# Editing a minibinder against RimP

The target was ribosome maturation factor RimP from Gemmatimonadota.

Target sequence: MPLDPLLDAIRTQVAELGFELADLRRVGTEQRPILQVRIDRPDSRPGHGVTADDCGTVSRSLERYLETAGLVGPRYVLEVSSPGIERPLRWPEHWRRFVGHQARIRSPALPGHPVVDIVAVPDDAHVIVRLPDGSETGLELARIREAMLAVDWKRTVKAEGKRDGRKQGG

Starting binder sequence: RERRIVIALLDEQGESVAFAFVPVESDAEALAALRRLKREFGPKIKARLFEPLNLPNLDSYEVREDDPRYRFLAAIDD

Co-folded model of the target and the binder:
């Protein structure tokens, strides 16, 4: 199935600038539609994430590209931002990046909105998660209605501080 | 005609958790963007509106209310 040309173009351009596309949404009003692009750093961590200057750099580069390629209309506003506290997990590459982390998931295959461990991503259509009761199950990514990284800042900072072997900068 | 603003989103401790770079055409539009992003990020997030001054580009660092590269315009804490 062909990908949305706008999404594919933006993902590629953001990656070329050294960032990861974290989310893409159309928001705003009828008179001033907004293309909301959320970016992240591949090595982001608490206190070391996307800065305002990063957003400006990506914004300027994307504006030039989208205008030259004719992919947006004349009334679009390009908004570039960092992800929120609960970073969304939208695409298979997001799930692969965060294997070993926890996510809050809303899916018809699961009761409620459980926090699960991300165990594996066996292909581009599925994720294996561990439920709070310790069992593991496969989920189709297409059926997940909403998912976002569940962040425990205290645990993440503590683990990074005690393990001085690998650096993850923002 | 077109202005660019920066909105900083801060946690309860005042640490930056997100930034947005937004072109706007008026003060009213800037305030609307501030309110929209505050709502999107939730009740525990503080939002600050800045206008970048036309200074030479510098490498990125935190945007604070006393940062001379920016003019602080507005805040929403609740």
């Amino acid at each position: 199935m062909p990908l949305d040309p706008l999404l594919d173009a933006i993902r590629t351009q953001v990656a070329e600038l050294g960032f990861e596309l974290a989310d893409l949404r159309r928001v705003g009003t009828e008179q001033r539609p907004i293309l909301q692009v959320r970016i992240d750093r591949p090595d982001s961590r608490p206190g070391h994430g996307v800065t305002a200057d990063d957003c400006g750099t990506v914004s300027r580069s994307l504006e030039r590209y989208l205008e030259t390629a004719g992919l947006v209309g004349p009334r679009y506003v390009l908004e570039v931002s960092s992800p929120g506290i609960e970073r969304p997990l939208r695409w298979p590459e997001h799930w692969r990046r965060f294997v070993g982390h926890q996510a809050r998931i809303r899916s018809p295959a699961l009761p409620g909105h459980p926090v699960v461990d991300i165990v594996a991503v066996p292909d581009d259509a599925h994720v294996i998660v561990r439920l709070p009761d310790g069992s593991e199950t496969g989920l189709e990514l297409a059926r997940i209605r909403e998912a976002m990284l569940a962040v425990d800042w205290k645990r993440t900072v503590k683990a990074e501080g005690k393990r001085d072997g690998r650096k993850q900068g923002g | 005609r077109e202005r660019r603003i920066v909105i900083a989103l801060l946690d309860e401790q005042g640490e930056s958790v997100a930034f947005a770079f937004v072109p706007v055409e008026s003060d009213a539009e800037a305030l609307a963007a501030l309110r929209r992003l505050k709502r999107e990020f939730g009740p525990k997030i503080k939002a600050r509106l800045f206008e970048p001054l036309n200074l030479p580009n510098l490498d990125s660092y935190e945007v604070r209310e006393d940062d001379p590269r920016y003019r602080f315009l507005a805040a929403i804490d609740d």

All structures and outcomes came from computational prediction, and nothing was measured in a laboratory.

## Step 1: Positions 20 and 37

With A to Y at position 20 and L to Q at position 37, the modelled interface deteriorated sharply relative to the starting binder, the first reference. Binder A20, on strand 2, had grazed target E79, V80 and S81, while L37, on helix 1, had brushed target Q36 and E79. The variant could not be placed reliably, so crowding by tyrosine was only a possibility.

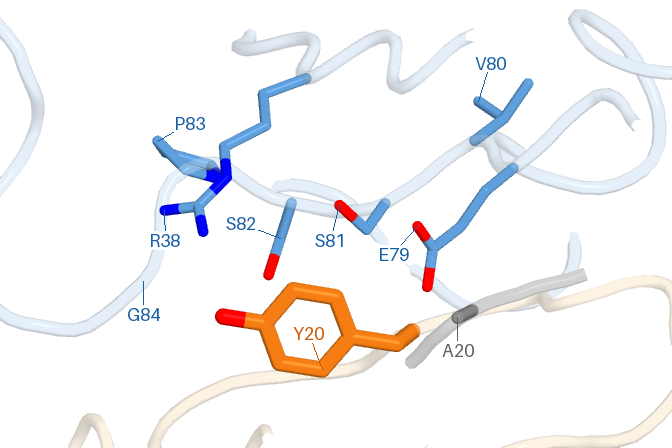
A to Y at position 20 near target E79, V80 and S81, with the old side chain gray, the new one orange and target residues blue. Dashes in these pictures mark polar contacts in a single prediction; the text counts only contacts that most of the models share.

## Step 2: Positions 19 and 37

F to S at position 19 and L to H at position 37 weakened predicted binding. Binder F19 had rested against target T51 and A52, its backbone hydrogen-bonded to target S82. No dependable arrangement emerged. Serine probably gave up the ring's packing, although the histidine could also have mattered.

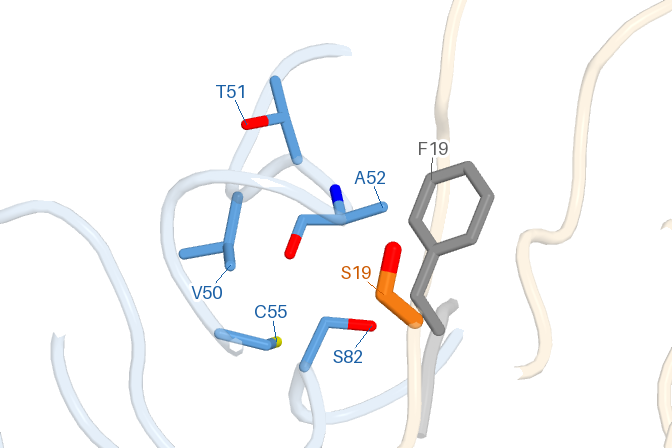
F to S at position 19, beside target T51, A52 and S82.

## Step 3: Position 36

After R to N at position 36, the binder was predicted to bind more weakly. Its R36 had reached from helix 1 to form a salt bridge with target E79. The new placement was uncertain, but short, neutral asparagine could not supply that charge pairing, a likely reason for the decline.

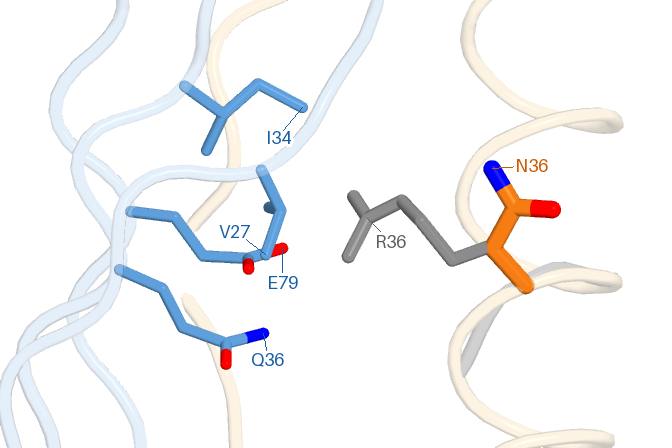
R to N at position 36, overlaid on the reference pose near target I34 and E79.

## Step 4: Positions 19 and 24

Pairing F to W at position 19 with V to Q at position 24 made the modelled interface deteriorate. Binder V24 had made no consistent target contact, and the variant found no clear docking position. Tryptophan may have been too bulky beside target T51 and A52, or glutamine may have unsettled the binder's strand.

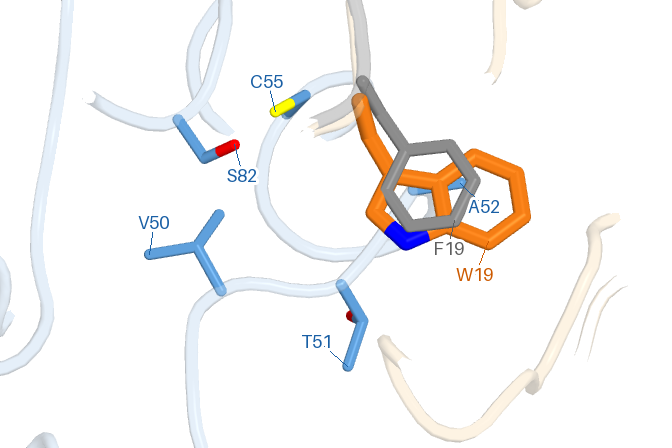
F to W at position 19, near target T51, A52 and C55.

## Step 5: Positions 25 and 41

The edits E to A at position 25 and F to S at position 41 gave weaker predicted binding. Binder E25 had formed a salt bridge with target R32, and binder F41 had lain against target G84. A charge and a ring were removed together, and the uncertain complex could not separate their effects.

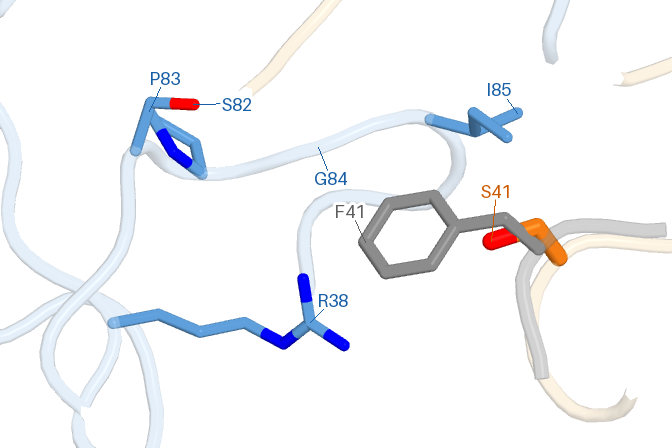
F to S at position 41, near target P83, G84 and I85.

## Step 6: Positions 24 and 36

When V to E at position 24 accompanied R to Y at position 36, the modelled interface deteriorated greatly. No trustworthy binding geometry remained. As in step 3, the positive partner of target E79 was gone, but the larger decline could have reflected the tyrosine, the added glutamate or both.

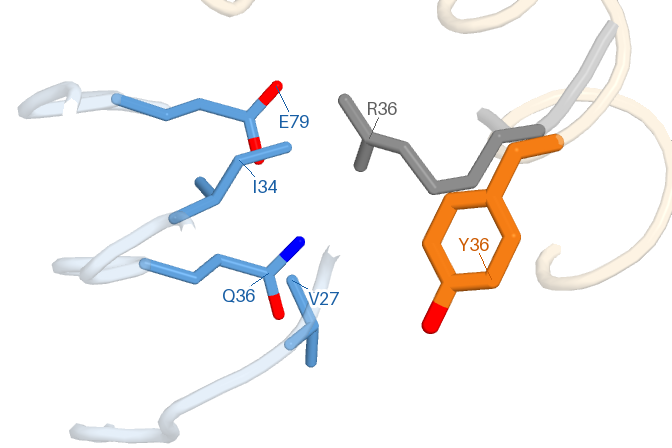
R to Y at position 36, overlaid on the reference pose near target I34, Q36 and E79.

## Step 7: Positions 41 and 60

A variant carrying F to L at position 41 and S to T at position 60 was predicted to bind more weakly. Binder S60 had only skimmed target T51. The new contacts were unresolved; leucine, though hydrophobic, may have covered target G84 less well than a flat ring.

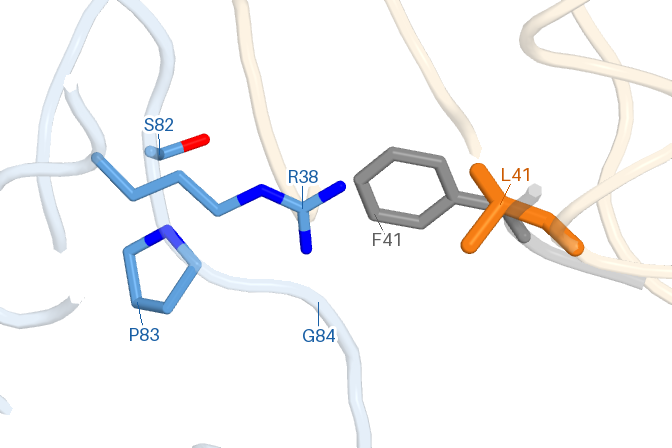
F to L at position 41, overlaid on the reference pose near target S82, P83 and G84.

## Step 8: Position 23

P to F at position 23 left predicted binding about the same. Proline had leaned on target V77. Phenylalanine instead met target S59, E63 and L78 and made a backbone hydrogen bond with L78, plausibly using the amide hydrogen that proline lacks. These contacts brought no net benefit, and the edit was not kept.

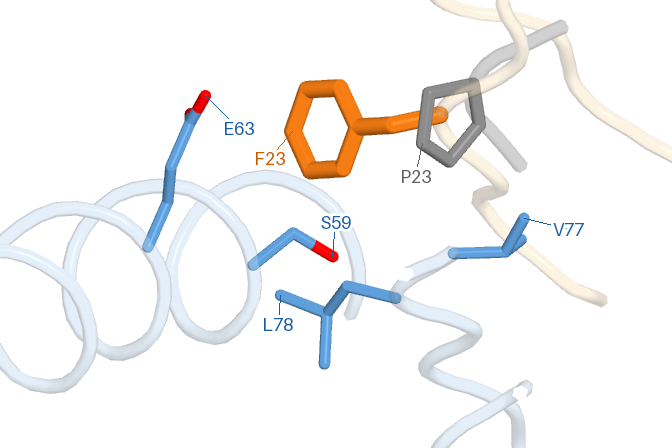
P to F at position 23, among target S59, E63, V77 and L78.

## Step 9: Position 60

With S to T at position 60 alone, the modelled interface was essentially unchanged. Threonine lightly touched target A52 as well as T51. This neutral result pointed to the leucine at binder position 41 as the likely liability in step 7. The starting binder remained the reference.

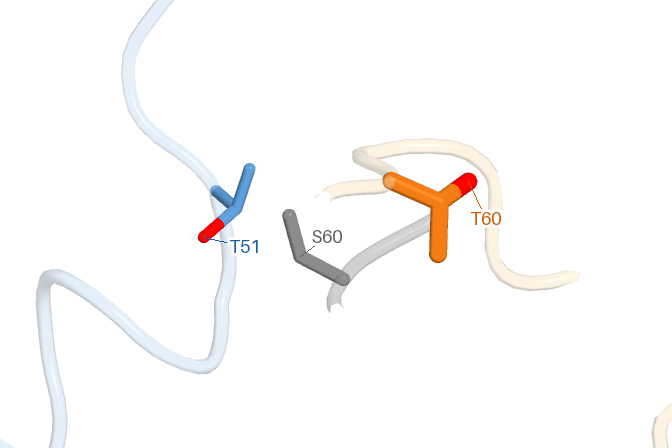
S to T at position 60 beside target T51, with the old binder overlaid on the new pose.

## Step 10: Positions 40 and 41

Combining E to A at position 40 with F to L at position 41 made predicted binding much weaker. Binder E40 had hydrogen-bonded to target Q36 and formed a salt bridge with target R38. The variant had no convincing placement, but removing this carboxylate plausibly compounded the loss of the neighbouring ring.

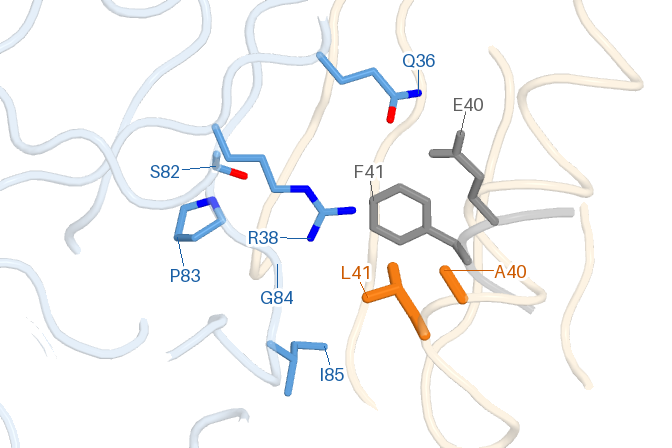
E to A at position 40 and F to L at position 41, near target Q36, R38 and G84.

## Step 11: Position 23

On editing P to K at position 23, the modelled interface improved greatly, and this variant became the reference. Lysine exchanged proline's contact with target V77 for salt bridges to target E63 and E67 and a backbone hydrogen bond with target L78. Phenylalanine had also made that bond, so a positive charge beside the acidic helix seemed the decisive difference.

Elsewhere, binder R69 and Y70 lost their links to target D53, and binder E40 came near the similarly charged target E79.

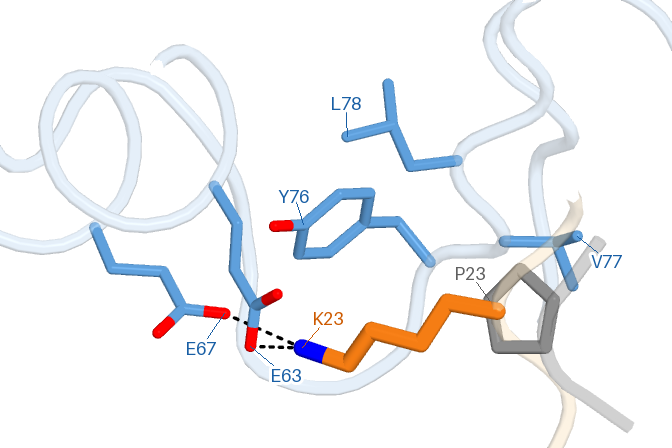
P to K at position 23, with target E63, E67 and L78.

## Step 12: Position 20

A to I at position 20 produced a binder predicted to bind far more weakly than the new reference. Alanine had nestled against target S81, whereas the isoleucine variant could not be docked with confidence. Together with step 1, this suggested little room for bulk where the binder and target strands paired.

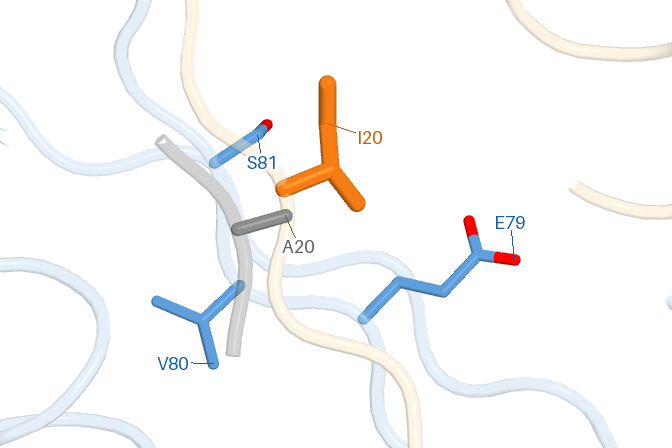
A to I at position 20, facing target E79, V80 and S81.

## Step 13: Positions 15 and 44

Given E to R at position 15 and K to W at position 44, the binder was predicted to bind more tightly, and both edits entered the reference. Neither original loop residue had engaged the target consistently. Now binder W44 packed against target W153, while binder R15 brushed target V157. The aromatic contact looked more substantial, but neither edit was tested alone.

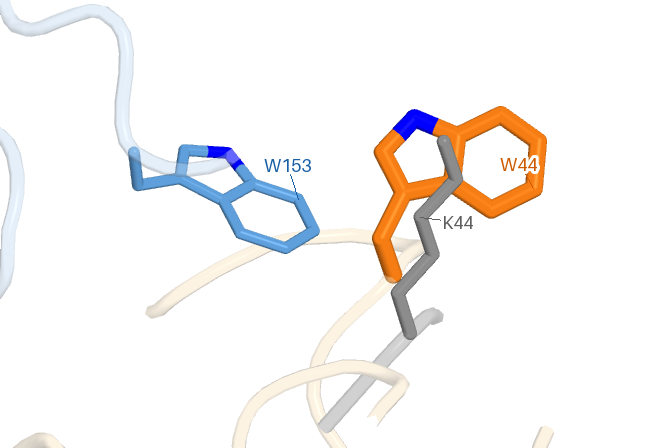
K to W at position 44, beside target W153.

## Step 14: Positions 18 and 63

A to G at position 18 and V to I at position 63 improved the modelled interface, and both were carried forward. Binder A18 had grazed target S82 and G84; glycine grazed only S82. Binder I63 just reached target A52, where valine had made no lasting contact. Meanwhile, binder F41 lost its packing with target P83, and binder L58 its backbone hydrogen bond to target D53. These changes did not explain the gain.

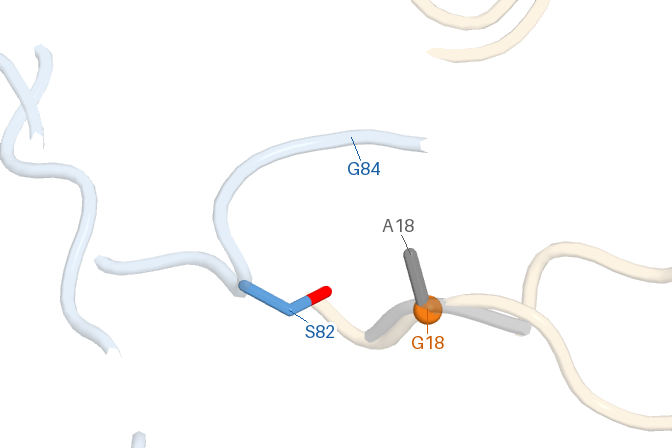
A to G at position 18, near target S82 and G84.

## Step 15: Positions 40 and 41

Following E to V at position 40 and F to L at position 41, the modelled interface deteriorated severely. Binder E40 had engaged target Q36 and R38, and binder F41 had covered target S82 and G84; neither replacement held any stable contact. Relief of the likely repulsion from target E79, and new packing between binder Y61 and target T51, apparently could not compensate.

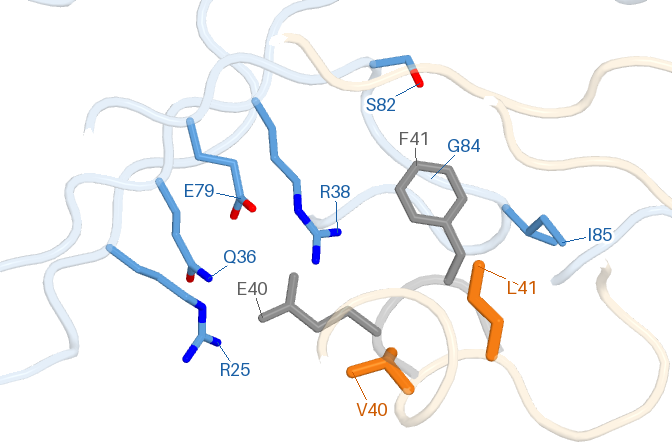
E to V at position 40 and F to L at position 41, near target Q36, R38, S82 and G84.

## The resulting binder and the target's preferences

The best design was the reference from step 14, predicted to bind far more tightly than the start. Its new residues were R15, G18, K23, W44 and I63.

Final binder sequence: RERRIVIALLDEQGRSVGFAFVKVESDAEALAALRRLKREFGPWIKARLFEPLNLPNLDSYEIREDDPRYRFLAAIDD

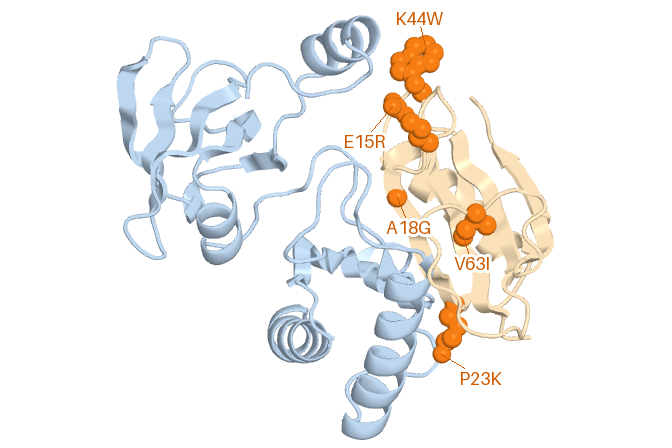
The whole final complex, with the target pale blue, the binder pale orange and side chains that differ from the start as orange spheres.

The predictions favored a binder strand paired with the backbone of target L78, V80 and S82. Along it, binder F19 covered target T51 and A52, binder F21 met target C55, G56 and S59, and a small alanine at position 20 fitted against target S81. The clearest gain came from a positive side chain at binder position 23, facing target E63.

Around that strand, the predictions favored complementary charges, with binder R36 opposite target E79 and binder E40 opposite target R38, and an aromatic ring at binder position 41 over target G84. Binder R15 with W44, and G18 with I63, were supported only as pairs.

The predictions argued against bulk at binder position 20, removing the charge at 36 and replacing the ring at 41. Variants replacing binder F19, E25, L37 or E40 also fared worse, though always alongside another edit.